The target is a bacterial MPN domain-containing protein, possibly just one domain of it: MDQHHKNIISEAIKILNNELTHYAVDSKPLDNPPAVRAFLRLKLEGKKAECFAVLFLDNQHKLIEYRELFQGTIDGASVHVRIIIQQALELNAAAVIFAHNHPSGVAKPSQADQQITNKLKTACNLMDIRVIDHLIIGANEITSFAEMGLI

The starting design is a 92-residue minibinder: SPLTPAEEARRRNYLRVLKKGKLDLTEIHEESETDEEFMARFLPLFAELFRQAKGDRELLRFLYRAFKLVVDGMGVKTREAKEVRAAFEANQ

Computed backbone of the complex, before any changes:
Amino acid sequence: MDQHHKNIISEAIKILNNELTHYAVDSKPLDNPPAVRAFLRLKLEGKKAECFAVLFLDNQHKLIEYRELFQGTIDGASVHVRIIIQQALELNAAAVIFAHNHPSGVAKPSQADQQITNKLKTACNLMDIRVIDHLIIGANEITSFAEMGLI
Amino acid sequence: SPLTPAEEARRRNYLRVLKKGKLDLTEIHEESETDEEFMARFLPLFAELFRQAKGDRELLRFLYRAFKLVVDGMGVKTREAKEVRAAFEANQ
């Protein structure tokens, strides 16, 4: 298959991803853990760069909106707490779920992942925004900070 | 707004099909895959997506954009591609 056909297929994959985002946001039914994990795999699995995303939730933990906010190595320099708080307040979010992918395919939390998660938890709690979990999307695995006792 | 059980089941099926299709299409980056091998995965996916989206004109139009981009852009004129295009029409 030549590069021109590969480019066409890549554009089709982008259209499918945009449709999934619109469909999920409009329906707002991602209020249980298996659905959240399936959705995040669809959005983040296979990305070539690290992408940090947030699920903004209401008081019933139903999805208000999903946003992919930052790209590049996930640490205190690339993840802007102020922007996450600003958007949570704009959306009137009561809770958040953080997510990012590891292009390596290994879903093990790094020290940088843990440090930024602790910083985000502190900032969100001060604003009465609950941090439910942080999910790391690997190739065929998802790691939960909550399940590991890290949040 | 809560979903009815039927709406929830339909959404679940759509997300399942789309997730599988994304994984299948992502595997097309292999150097040895031919256009015919890709179409063997692509056409059944869209036949199913059109069926899952039956009656949802906005969703069908978005799906058709992706379908048309690939089929027209790669110059595919097979009977199978025509059948999937007809399936789009049948589910509007």

The site runs along the target's N-terminal helix, where hydrophobic Ile9, Ala12, Ile13, Leu16 and Leu20 lie beside polar Asn17 and Glu19. It extends to Tyr23, Ser27 and Lys28, and takes in a second stretch from Arg41 to Lys48. All structures and changes in binding here come from computation, not experiment.

The starting design, our first incumbent, has no reliably modelled position on the target, so its residues have no known contacts. The first mutant takes His29 to Phe in helix 1 and Phe62 to Val in helix 3. It is predicted to associate far more readily and becomes the incumbent. In the pose that emerges, Phe29 rests against target Lys6, Ile9 and Ile13, and Val62 against target Glu19. A more hydrophobic residue plausibly suits those isoleucines, though either replacement could be responsible.

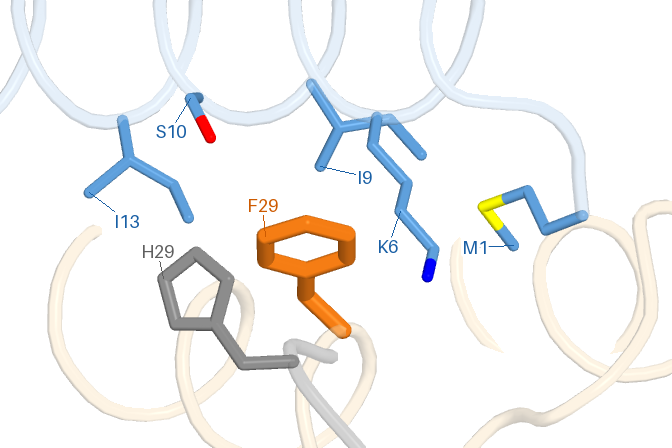
His29 to Phe, with the old side chain gray, the new one orange, and target residues including Lys6, Ile9 and Ile13 blue. In every panel, a dashed line is a polar contact in that particular model; a bond that most other predictions lack is treated as absent in the text.

Next come Lys22 to Gln in helix 1, Glu33 to Phe in the following loop and Phe38 to Val in helix 2. Lys22 touches target Asn17, Glu33 shares a backbone hydrogen bond with target Met1, and Phe38 covers target Met1 and Ile9. With these replacements, the predicted hold loosens greatly. No dependable pose remains. Shrinking Phe38 may remove useful packing, but its effect is not isolated.

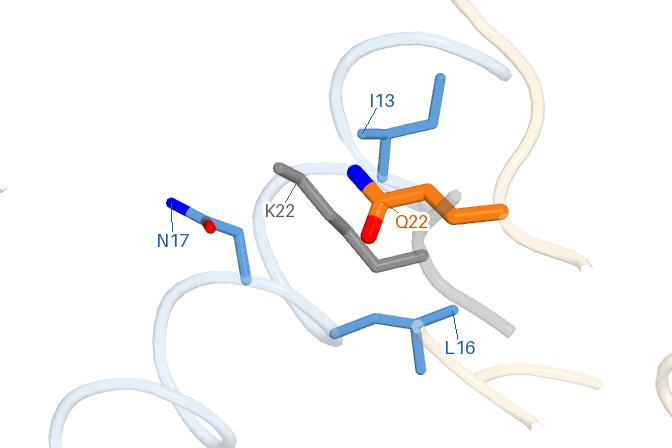
Lys22 to Gln, beside target Ile13, Leu16 and Asn17.

Another mutant changes each helix: Leu25 to Tyr, Asp35 to Pro and Glu58 to Trp. Leu25 lies against target Ala12 and Ile13, Asp35 hydrogen-bonds to target His5, and Glu58 has no lasting contact. The model expects binding to fall steeply and cannot place the binder with confidence. Tyrosine may be too bulky, or proline may cost the hydrogen bond.

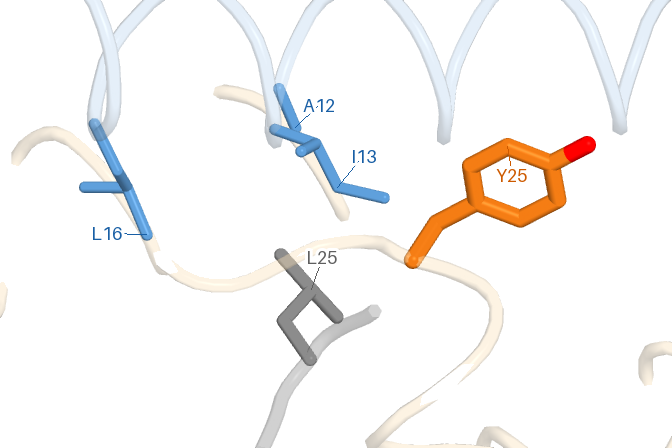
Leu25 to Tyr, near target Ala12, Ile13 and Leu16.

Now consider Asp24 to Glu, Phe29 to Leu and Glu33 to Asp. Asp24, in helix 1, has no steady partner, Phe29 meets target Lys6, Ile9 and Ile13, and Glu33 bonds to target Met1. According to the structural model, binding increases greatly, and this mutant becomes the incumbent. Leu29 gives up only Ile13, Asp33 keeps the backbone bond, and Glu24 stays free. Elsewhere, binder Leu15 reaches target Leu20, while binder Arg11 and Lys19 hydrogen-bond to the target backbone at Ala24 and Leu42, respectively. Together, the replacements may let helix 1 settle better along its length.

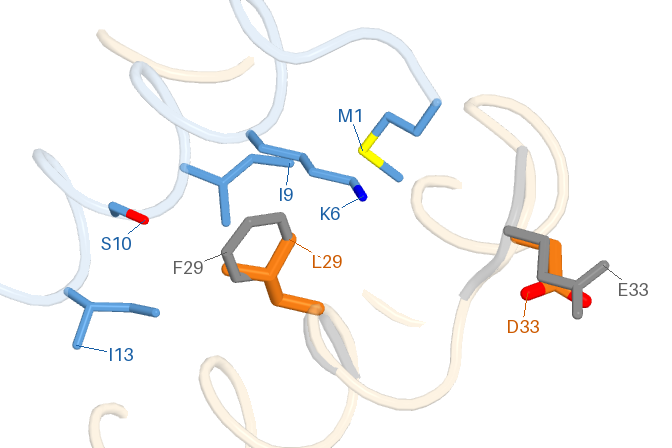
Phe29 to Leu and Glu33 to Asp, with target Met1, Lys6, Ile9 and Ile13.

Ala66 to Arg enlarges a helix 3 residue that faces target Ala12 and Leu16. The mutant is predicted to associate far less readily than the incumbent. Arginine adds a contact with target Ile15, but binder Arg11 loses its grip on target Ser27. A long, charged side chain on this hydrophobic patch probably nudges the binder out of place.

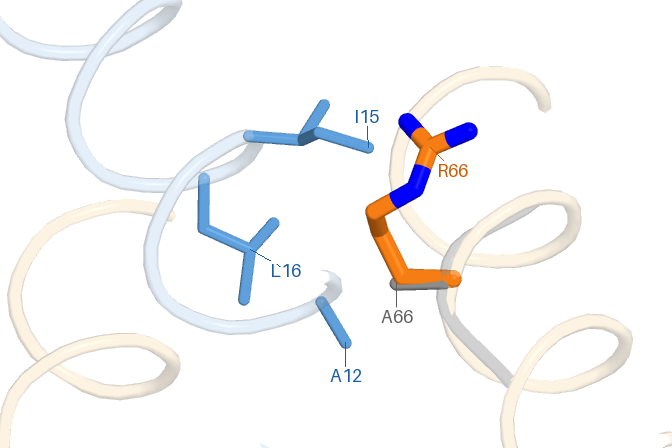
Ala66 to Arg, facing target Ala12, Ile15 and Leu16.

Leu3 to Ser alters the binder's N-terminal loop, where leucine only grazes target Ser27. The modelled hold is essentially unchanged, and the incumbent stays. Serine makes no steady contact, suggesting that the original one contributes little.

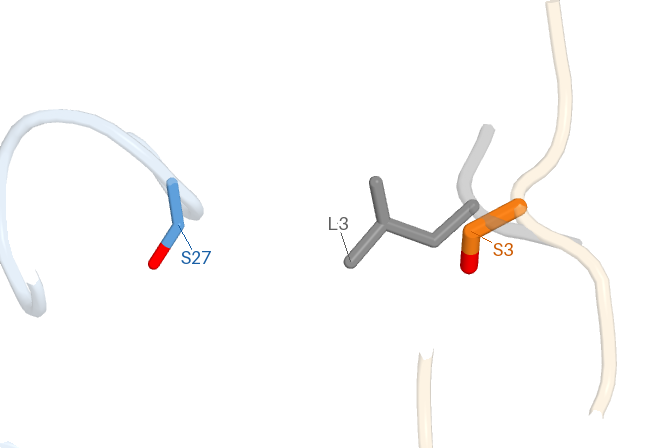
Leu3 to Ser, near target Ser27.

Arg11 to Glu reverses a charge in helix 1. The arginine lies against target Tyr23, Ser27 and the like-charged Lys28, and hydrogen-bonds to Ser27 and the Ala24 backbone. The model expects binding to fall sharply. Glu11 retains only Tyr23, and binder Leu15 and Lys19 also lose contacts. Arginine's reach and hydrogen-bond donors apparently outweigh any repulsion from Lys28.

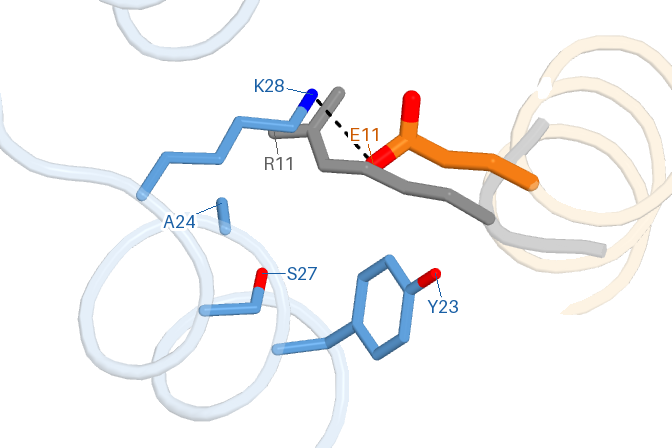
Arg11 to Glu, with target Tyr23, Ala24, Ser27 and Lys28.

Ser1 to Gln changes the binder's first residue, which has no persistent target contact. According to the model, binding is about the same, so the replacement is not kept. Glutamine finds no partner either, probably because it is too far away.

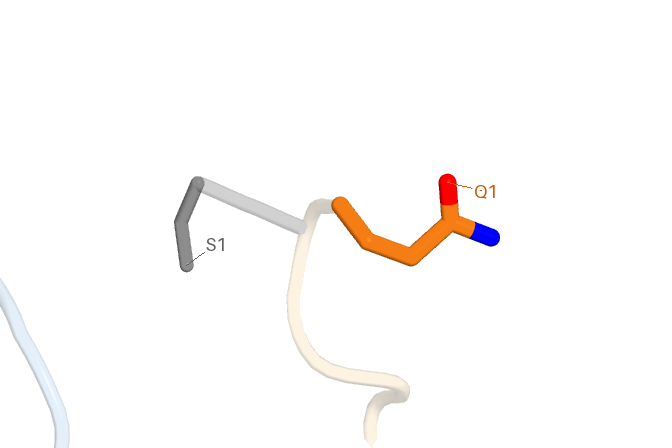
Ser1 to Gln, with no target residue close enough to show.

Val62 to Asn replaces the helix 3 residue resting on target Glu19. This mutant is predicted to associate about as readily as the incumbent, which remains. Asn62 adds a hydrogen bond to Glu19, but binder Glu58 approaches that same negative charge, and binder Lys19 leaves target Leu20. The gains and losses may cancel.

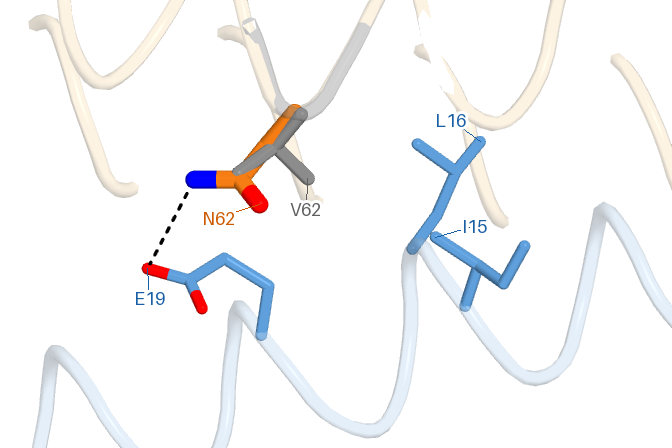
Val62 to Asn, beside target Ile15, Leu16 and Glu19.

Lys22 to Val replaces a side chain that now touches target Asn17 and Leu20 and hydrogen-bonds to the backbone of target Lys43, close to its positive charge. The predicted hold tightens, giving a new incumbent. Val22 sits against target Leu16 and Asn17, and binder Leu18 also reaches Leu16, although binder Leu25 loses target Ala12. Hydrophobic packing and relief of repulsion likely repay the lost hydrogen bond. The earlier glutamine also removed the charge, but it is polar and came with other replacements.

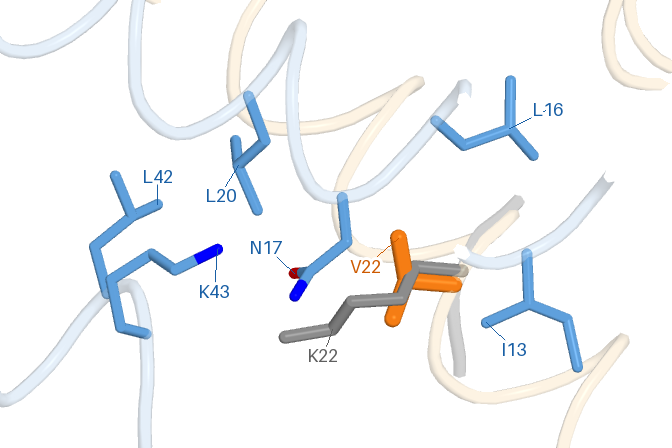
Lys22 to Val, among target Leu16, Asn17, Leu20 and Lys43.

Leu25 to Ile moves the branch point of a side chain touching target Ile9 and Ile13. The model expects binding to hold roughly level, and leucine is retained. Ile25 contacts only Ile13, so this position seems to tolerate a hydrophobic residue of similar size.

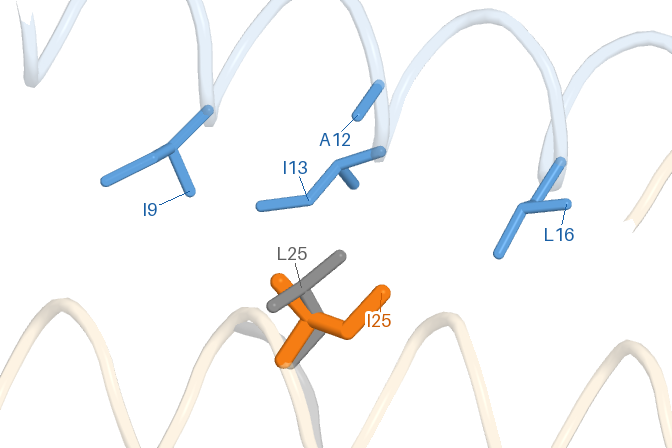
Leu25 to Ile, with target Ile9, Ala12, Ile13 and Leu16.

Tyr14 to Phe, Lys19 to Ile and Leu29 to Met all fall in helix 1. Tyr14 hydrogen-bonds to target Glu19 and leans on Tyr23, Lys19 bonds to the target backbone at Leu42 and Glu45, and Leu29 touches target Lys6 and Ile9. In the structural model, binding decreases greatly. Phe14 keeps its packing, Ile19 turns to target Leu20 and Ala38, and Met29 meets target Ile9 and Ile13. The hydrogen bonds from positions 14 and 19 vanish, as does binder Arg11's bond to target Ala24. These losses are a plausible cause, though no single replacement can be blamed.

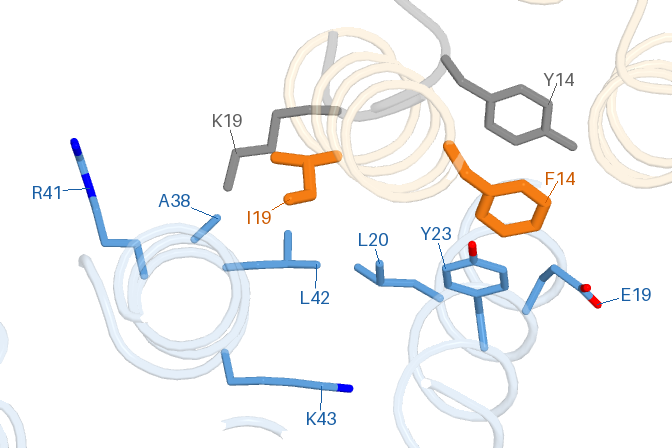
Lys19 to Ile and Tyr14 to Phe, near target Glu19, Leu20, Tyr23, Ala38 and Leu42.

Thr34 to Met is paired with Met74 to Thr. Thr34, in a loop, brushes target Met1, while Met74, in helix 3, lies against target His5 and Ile9. With this pair, the computed hold loosens. Met34 still only skims Met1, and Thr74 keeps His5 alone. Losing reach to Ile9 may matter more than the gains elsewhere, which include a salt bridge from binder Glu8 to target Lys28.

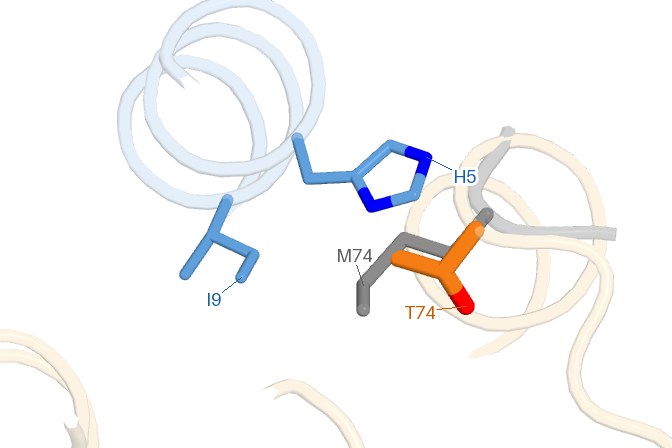
Met74 to Thr, beside target His5 and Ile9.

Take Leu18 to Arg, in helix 1, together with Phe38 to Val. Leu18 nestles among target Leu16, Glu19 and Leu20, and Phe38 covers target Met1 and Ile9. The mutant is predicted to associate far less readily. The pose shifts: Arg18 hydrogen-bonds to target Asn17 and the Leu42 backbone, Val38 loses Ile9, and binder Arg11 sheds contacts. New polar bonds seem a poor exchange for hydrophobic fit here. Both mutants carrying Val38 fare badly, but neither tests it alone.

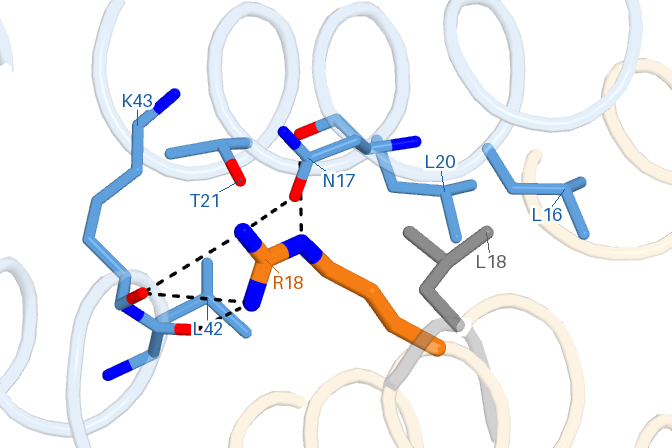
Leu18 to Arg, among target Leu16, Asn17, Leu20 and Leu42.

Another mutant combines Thr26 to Tyr, Ser32 to Asn and Met74 to Arg. Thr26 in helix 1 and Ser32 in the loop lightly touch target Ile13 and Met1, respectively, and Met74 contacts target His5 and Ile9. The predicted hold loosens drastically, leaving no trustworthy pose to explain why. Arginine may be unwelcome beside Ile9, in keeping with the poorer result for the mutant carrying polar Thr74, but the other replacements could contribute.

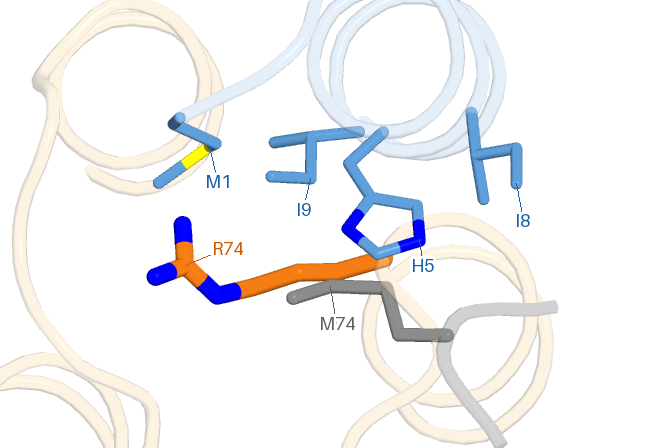
Met74 to Arg, near target Met1, His5, Ile8 and Ile9.

The best design overall carries Lys22 to Val, Asp24 to Glu, His29 to Leu, Glu33 to Asp and Phe62 to Val. It has a confidently modelled interface and is predicted to bind far better than the start: SPLTPAEEARRRNYLRVLKKGVLELTEILEESDTDEEFMARFLPLFAELFRQAKGDRELLRVLYRAFKLVVDGMGVKTREAKEVRAAFEANQ

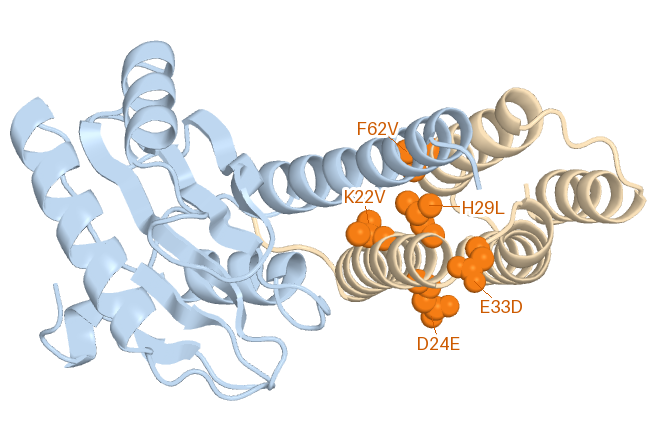
The final complex, with the target pale blue, the binder pale orange and side chains that differ from the start as orange spheres.

The predictions favor a binder that covers the target's hydrophobic stripe from Ile9 to Leu20 with closely fitting nonpolar side chains. Helix 1 supplies medium-sized aliphatic residues at 15, 18, 22, 25 and 29, Phe38 and Met74 reach target Ile9, and position 66 stays small. Around this core they favor hydrogen-bond donors: binder Arg11 for target Ala24 and Ser27 and, less certainly, Tyr14 for target Glu19 and Lys19 for the target backbone at Leu42 and Glu45.

Binder positions 1 and 3 appear to matter little, 25 accepts leucine or isoleucine, and 62 accepts valine or asparagine. The predictions argue against glutamate at 11 and arginine at 66. On the weaker evidence of combined replacements, they also discourage arginine at 18 or 74, shorter side chains at 38 or 74, and removing the donors at 14 and 19.